How does a small helical protein grip a surface that mixes greasy side chains with exposed backbone and scattered charges? That is the problem posed by this site on a transcription factor zinc-finger domain-containing protein from the Nitrospinae/Tectomicrobia group. Burying nonpolar surface is favorable, but any polar group buried along with it needs a partner to replace the water it loses.

The target sequence: MTADERRLLCPTCGMMIPIPDGTRPGDMFECPNCAGIMLRLGEKNGEEVLLPVQMISCPSCGERIPIDEETPVGTAVRHDGVDYVLTKEFGAFALEAV

The starting binder, a 66-residue miniprotein: SSFKERLLEIARRVPNAKAFQILAGQLIFEGGGLEELEEEEREEFKRLLKENPEEAKEWFLERAES

Folding the sequences together gives this model.
């Protein structure tokens, strides 16, 4: 018998997608169906789930910052010594300097 | 690549409207270039992207083919 391929629901596209071998809790990987959309292997109520993550650019230095999609608008984000507030428009996160 | 070309690439690659909305929104924030659209088109695209991203994707694909 082959080992069952572990699959979890991608919340962005609604497809059951395979989890890469060696993925640990907290690790991120790209949804193979959603090209460019990132997912984090998380846990809710003792069960593994995939959590959507947006990779957004720091306005001051250009580095990509992983922000879990469930993060509330208005959350303070500090990066590279600068304080930002998380905003969202058109479904996409952005950082505004305080 | 122009803003239109990059956005078209996204529209062709993604499987659904949610992915399009996120990636298009990110492109708007990162690159500017929305001004490459006429003022009227800019506002319509932004409205559709917010309210009905499936229509935004289709609207853009149709215009890019002209």
């Amino acid at each position: 018998m082959t080992a069952d391929e572990r699959r979890l629901l991608c919340p962005t596209c609604g497809m059951m997608i395979p989890i890469p071998d060696g993925t640990r809790p907290g690790d991120m990987f790209e949804c193979p169906n959603c090209a460019g959309i990132m997912l984090r292997l998380g846990e809710k109520n003792g069960e593994e789930v995939l959590l959507p993550v947006q990779m957004i650019s720091c306005p001051s230095c250009g580095e990509r910052i992983p922000i879990d999609e469930e993060t509330p608008v208005g959350t303070a984000v500090r990066h590279d010594g600068v304080d930002y507030v998380l905003t969202k428009e058109f479904g996409a996160f952005a950082l505004e300097a305080v | 690549s122009s803003f239109k070309e990059r956005l078209l690439e996204i529209a062709r690659r993604v499987p659904n409207a949610k992915a399009f909305q996120i990636l298009a929104g990110q492109l708007i924030f990162e690159g500017g270039g929305l001004e490459e659209l006429e003022e009227e088109e800019r506002e319509e695209f932004k409205r559709l992207l917010k309210e009905n991203p499936e229509e935004a994707k289709e609207w853009f694909l149709e215009r890019a083919e002209s």

All structures here are models, and every verdict on binding is a prediction computed from the modeled interface, not a measurement.

The binder's second helix lies across the target's Ile37, Gln54 and the strand around Ala92. The loop before it meets target residues 33 to 35, and the third helix covers the target's Phe90. Each round applies substitutions to the current lead, which at first is the starting design.

What does K18Q/F29V do? Predicted binding is essentially unchanged, so the current lead stays. Gln18 still rests against the target's Thr12 but gives up lysine's salt bridge to Glu69. Val29 only grazes the target's Glu89 and residues 92 to 94, which phenylalanine covered. New contacts may compensate: the binder's Gln26 reaches Ala92, Ile28 reaches Phe90, and Glu30 pairs with Arg64.

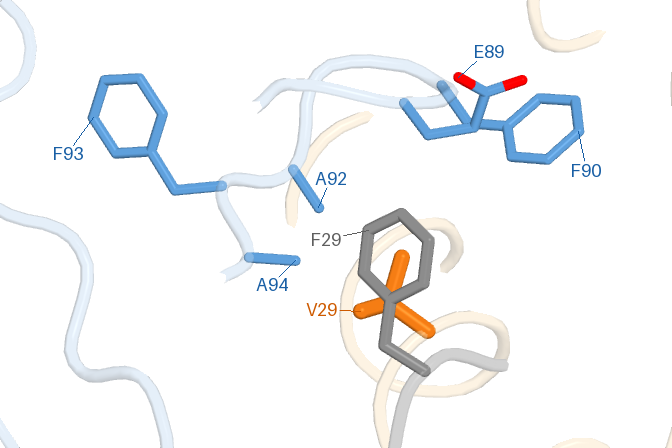
F29V near Glu89, Phe90 and Ala92 to Ala94, with the old side chain in gray, the new one in orange and target residues in blue. Dashes in these pictures mark polar contacts in a single prediction; the description keeps to bonds found in a majority of the models.

How does R13K/P15D/Q26L fare? It gives a large predicted loss, and the model cannot place the binder reliably. Arg13, in the first helix, and Pro15, in the following loop, had lain against the target's Asn33 to Ala35, while Gln26 skimmed the strand at Gln54 to Ile56. Removing proline's rigidity or glutamine's polar tip could matter, but the effects cannot be separated.

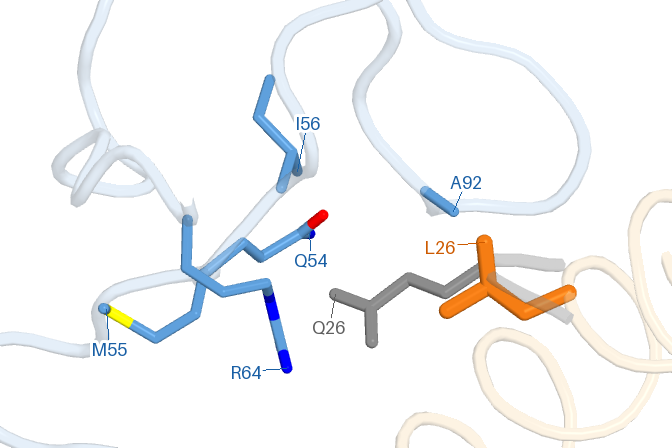
Q26L, laid onto the earlier design's pose, near the target's Gln54, Met55, Ile56, Arg64 and Ala92.

What about K18P/G25R, both in the second helix? This variant is expected to be a much weaker binder, and it has no trustworthy docked position. Proline removes the salt bridge to the target's Glu69 and restricts the backbone. Gly25 sits close to the target's Ala92, where there may be little room for arginine.

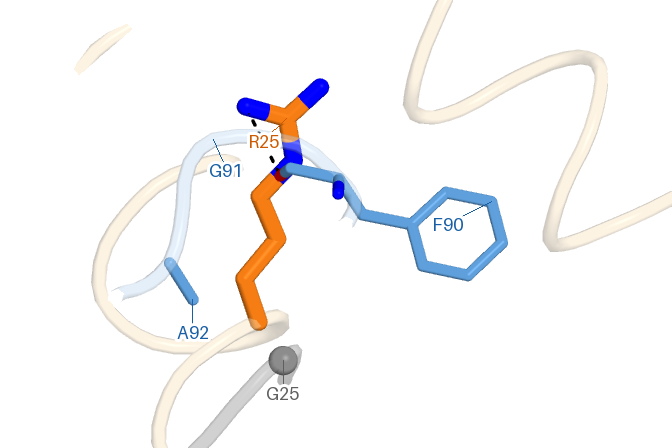
G25R beside the target's Phe90, Gly91 and Ala92.

Where does R13D/I22M leave things? Predicted binding is sharply reduced, and the binding mode becomes uncertain. Aspartate reverses the charge of a residue that leaned on the target's Ala35. Methionine replaces a compact, branched side chain seated against the target's Ile37 and Gln54 with a more flexible one, which may fit less snugly.

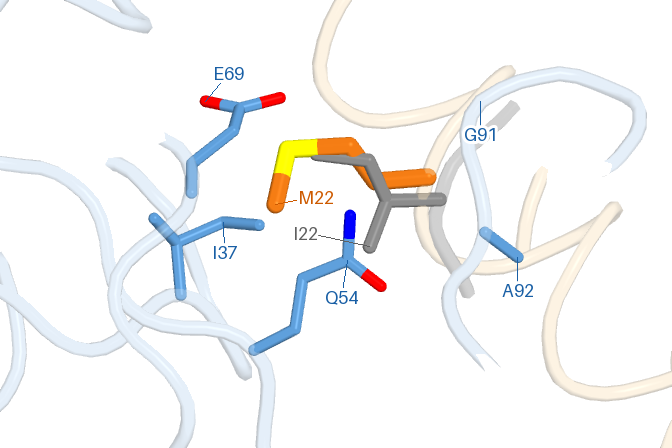
I22M among the target's Ile37, Gln54, Glu69, Gly91 and Ala92.

What happens with R13A/P15R/A19L? The combination is predicted to be deleterious, again without a dependable model of the complex. It alters both residues lying along the target's Asn33 to Ala35 and enlarges Ala19, which already touches the target's Ile37. Crowding by leucine is one plausible cause.

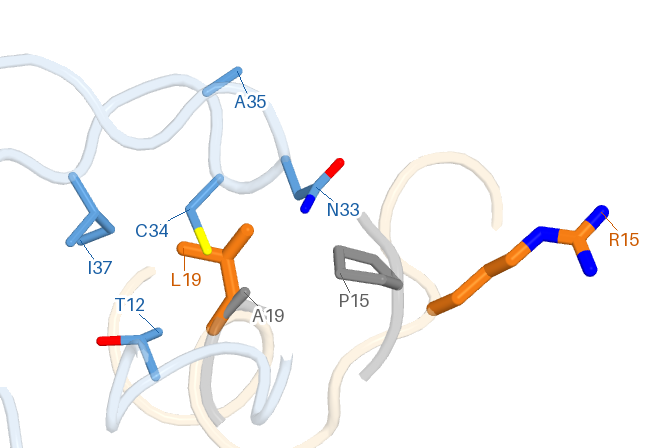
A19L and P15R near the target's Thr12, Asn33 to Ala35 and Ile37.

And if the pair is P15R/F29L? Predicted binding is improved, and this becomes the current lead. Leu29 keeps the target's Glu89 and Ala92, trading phenylalanine's contacts with Phe93 and Ala94 for one with Phe90. Arg15 merely brushes the target's Asn33, and Glu30 gains a salt bridge to Arg64.

The binder also loses Asn16's hydrogen bond to the Thr12 backbone, Leu23's contact with Gly36 and Lys50's with Phe90. Leucine's fit is an attractive explanation for the gain, though unproven. Arginine at 15 is evidently tolerated, which points to the other substitutions in the previous round.

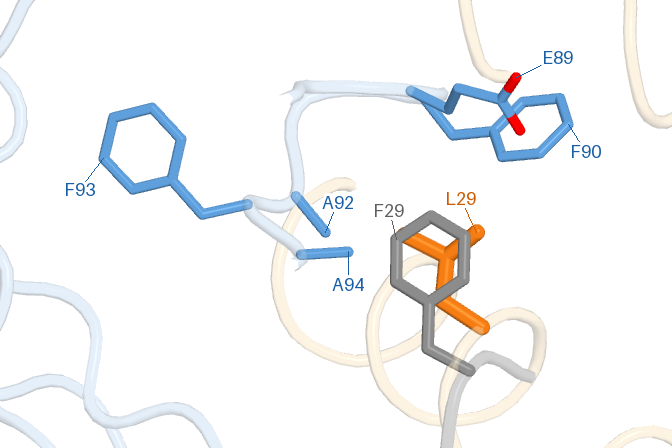
F29L against the target's Glu89, Phe90 and Ala92 to Ala94.

How does the current lead respond to K18R/E30K? The result is a predicted loss. Arg18 preserves the contact with the target's Thr12 and the salt bridge to Glu69, but approaches the like-charged Lys88. Lys30 abandons glutamate's pairing with the target's Arg64 and finds no lasting partner. Both changes appear to worsen the charge match.

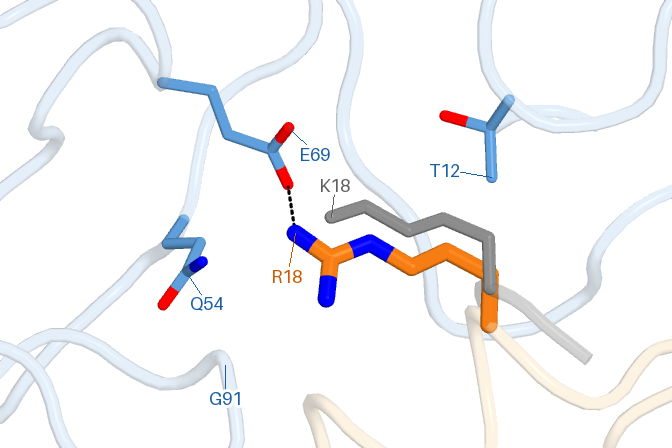
K18R with the target's Thr12, Gln54, Glu69 and Gly91.

What comes of R13Q/L29F? A weaker binder is expected. Gln13 grazes the target's Ala35 just as arginine does, while Phe29 returns to Phe93 and Ala94 and lets go of Phe90. This supports a preference for leucine over phenylalanine at 29, although losing Arg13 could also contribute.

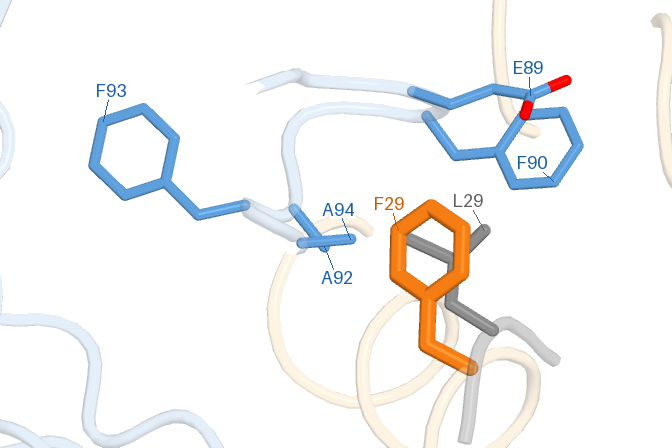
L29F beside the target's Glu89, Phe90 and Ala92 to Ala94.

What is the effect of Q21L/I22K/Q26R? Predicted binding is reduced, despite new polar contacts. Leu21 covers the target's Phe90 and Gly91 as glutamine did. Lys22 leaves the target's Gln54, hydrogen-bonds to Thr12 and pairs with Glu69. Arg26 exchanges glutamine's hydrogen bond to the Met55 backbone for bonds to Gln54 and the Phe93 backbone, but sits near the target's positive Arg64. The binder's Leu29 also slips off Glu89. Repulsion and the cost of partly burying charges may outweigh the new bonds.

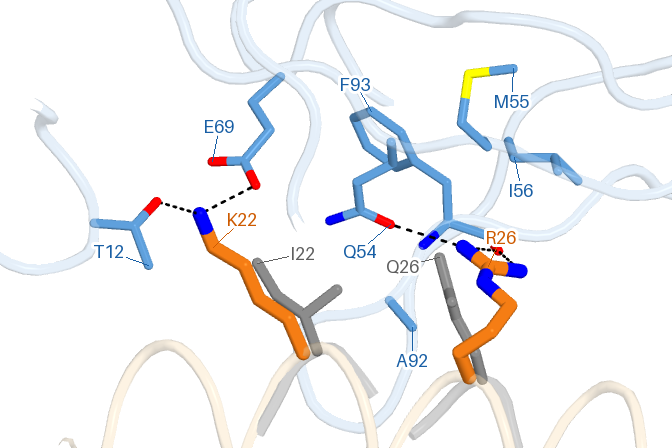
I22K and Q26R among the target's Thr12, Gln54 to Ile56, Glu69, Ala92 and Phe93.

How about Q26M/L29Q? This pair is predicted to be deleterious. Met26 lies against the target's Gln54 but cannot donate glutamine's hydrogen bond to the Met55 backbone. Gln29 bonds to the Ala92 backbone at the expense of leucine's packing. The binder's Leu23 and Lys50 regain Gly36 and Phe90, while Glu30 loses Arg64. The polar and nonpolar groups seem better placed the original way round.

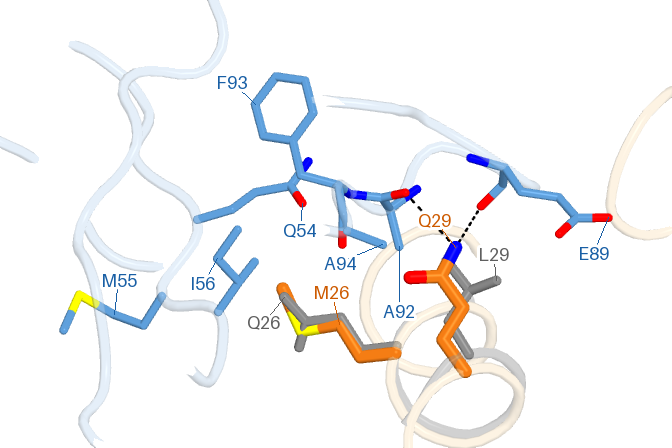
L29Q and Q26M near the target's Gln54 to Ile56, Glu89 and Ala92 to Ala94.

What follows from A19S/Q21W/L29A? The predicted loss is large, and no reliable arrangement emerges. Serine puts a hydroxyl beside the target's nonpolar Ile37, tryptophan adds bulk by Phe90 and Gly91, and alanine removes most of the side chain that covered Glu89, Phe90 and Ala92. Any of these could unsettle the interface.

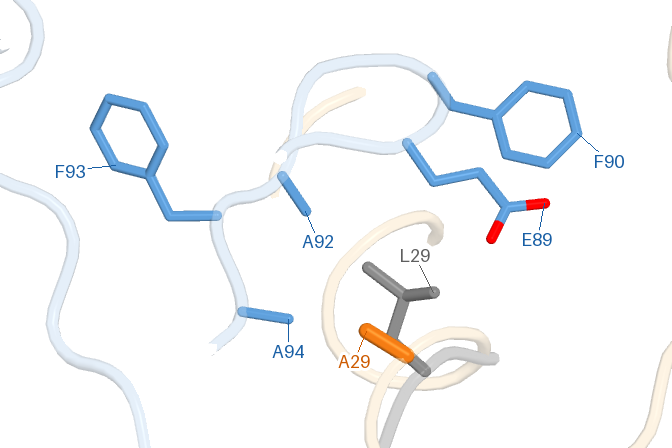
L29A opposite the target's Glu89, Phe90 and Ala92 to Ala94.

How does L29R/K46Y compare? It is expected to be a weaker binder. Arg29 hydrogen-bonds to the target's Thr87 and the Ala92 backbone and forms a salt bridge with Glu96, but leaves Phe90. In the third helix, Tyr46 touches Phe90 as lysine did, and Lys50 rejoins it. Exposed polar contacts compete with water, so they may be poor compensation for leucine's packing.

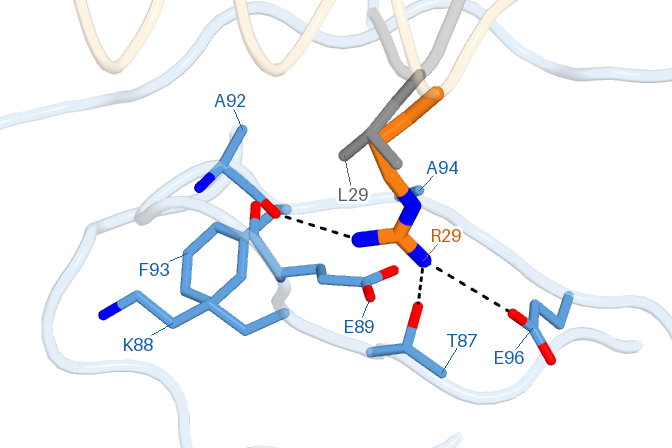
L29R with the target's Thr87, Lys88, Glu89, Ala92 to Ala94 and Glu96.

What does R13K/N16E/I22Y bring? Predicted binding is reduced. Lys13 stays on the fringe of the target's Ala35, and Glu16 settles against Cys13. Tyr22 keeps Ile37 and Gln54, adding Ala92 and a hydrogen bond to the Met55 backbone. The binder's Lys18 loses Thr12, while Lys50 regains Phe90. These contacts do not readily explain the loss, though acid beside the target's cysteines may be unfavorable.

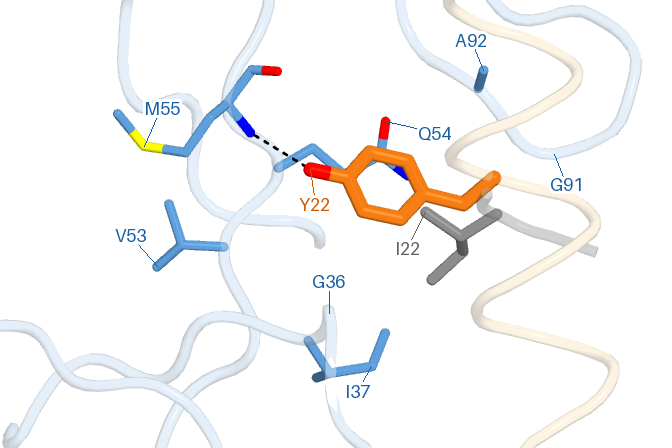
I22Y among the target's Gly36, Ile37, Val53 to Met55, Gly91 and Ala92.

Where does A17P/L49F land? It yields a predicted gain and takes over as the current lead. Phe49 meets the target's Phe90 as leucine did, now ring against ring. Lys50 returns to Phe90 as well, although the binder's Gln21 leaves it and Glu30 loses Arg64. Residue 17 has no persistent target contact before or after, but proline suits the start of a helix and may steady this one. Either substitution could be responsible.

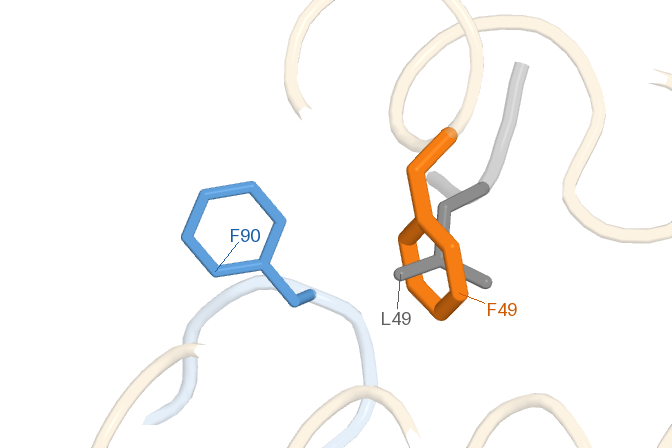
L49F next to the target's Phe90.

What do the conservative swaps R12K/V14T do? Predicted binding is greatly reduced. The binder's residue 12 makes no lasting target contact as arginine or lysine, and Thr14 loses valine's faint touch on the target's Cys34 and Ala35. Such small contact changes leave a loss this large unexplained.

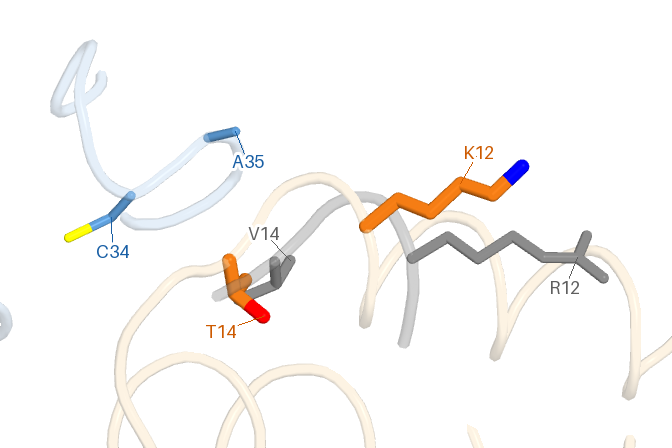
V14T and R12K near the target's Cys34 and Ala35.

And what of V14T/L23A/K50R? This set is predicted to be strongly beneficial and becomes the current lead. Arg50 stays on the target's Phe90 and adds a salt bridge to Glu89. Ala23 gives up leucine's contacts with Gly36 and Ile37, and Thr14 just skims Ala35.

Nearby, the binder's Arg15 gains a backbone-to-backbone hydrogen bond with the target's Cys34, Asn16 shifts from Cys13 to Cys34, and Ala19 reaches Gly36, while Ile22 leaves Ile37. Trimming residue 23 may let the loop settle closer, though no substitution is tested alone. Since V14T features in both a large predicted loss and a large predicted gain, its companions clearly matter.

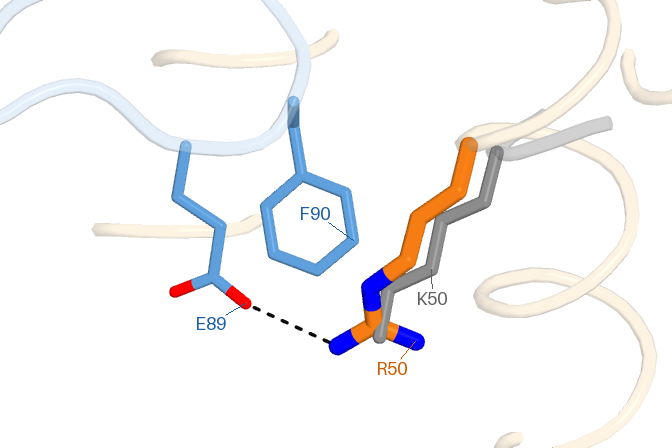
K50R with the target's Glu89 and Phe90.

What is the outcome of Q26S/L29S? A much weaker binder is expected, and its placement is uncertain. Serine is probably too short at 26 to reach the target's Met55 backbone, and too small and polar at 29 to cover Phe90 and Ala92. It also favors helices less than either residue it replaces.

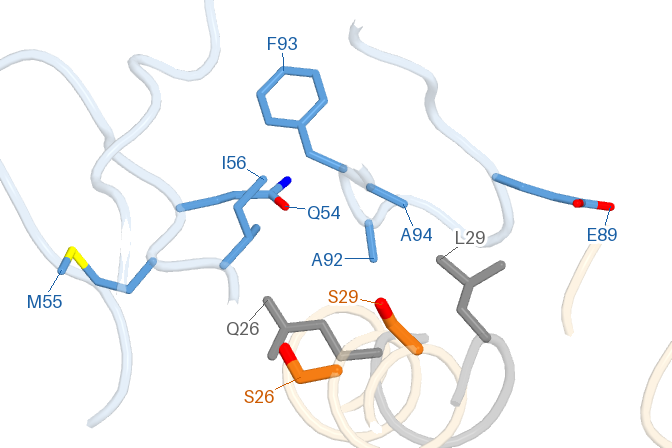
L29S and Q26S, laid onto the earlier design's pose, near the target's Gln54 to Ile56, Glu89 and Ala92 to Ala94.

How does N16D/I28V turn out? It brings a large predicted loss, with no convincing bound structure. Aspartate introduces a negative charge where asparagine rested on the target's Cys34, echoing the earlier glutamate variant. Valine shortens a side chain that touched the target's Phe90. Both are plausible culprits.

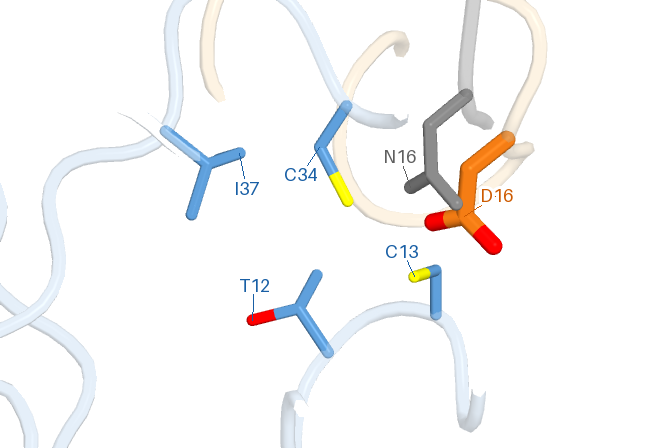
N16D near the target's Thr12, Cys13, Cys34 and Ile37.

The best design overall carries P15R/F29L, A17P/L49F and V14T/L23A/K50R. It is expected to be a much stronger binder than the starting design, and its interface is modeled with confidence.

Its sequence: SSFKERLLEIARRTRNPKAFQIAAGQLILEGGGLEELEEEEREEFKRLFRENPEEAKEWFLERAES

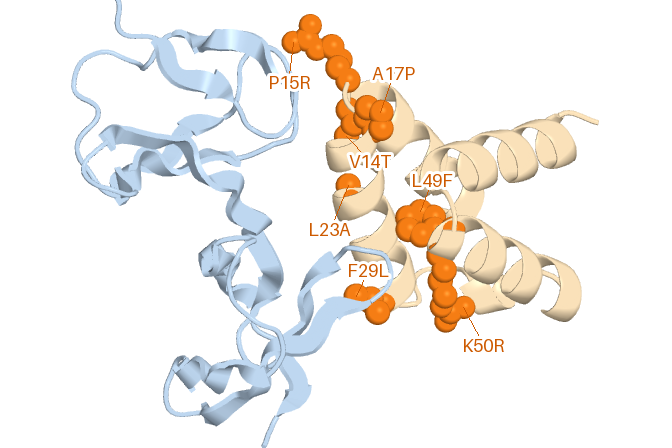
The final complex, with the target in pale blue, the binder in pale orange and side chains that differ from the start as orange spheres.

So what does this target want? The predictions favor surrounding its Phe90 with hydrocarbon: the binder's Ile28, Leu29 and Phe49, plus the long stems of Lys46 and Arg50, whose tip pairs with the target's Glu89. Leucine looks best at 29. Valine is tolerated in one pairing, while alanine and polar replacements all appear in variants with reduced predicted binding.

Along the second helix, the models favor Lys18 opposite the target's Glu69, isoleucine at 22 against Gln54, and Gln26 donating a hydrogen bond to the Met55 backbone. Small residues at 19, 23 and 25 seem to allow a close approach. In the loop, Arg15 bonds to the target's backbone at Pro32, Cys34 and Ala35, with a neutral Asn16 beside it.

The predictions argue against acids at 16, bulk at 19 or 25, extra positive charge near the target's Arg64 or Lys88, and replacing the binder's Arg13, light as its contact is. Because substitutions always come in groups, these preferences remain inferences, but added polar contacts repeatedly fail to improve predicted binding when they cost the binder its existing packing.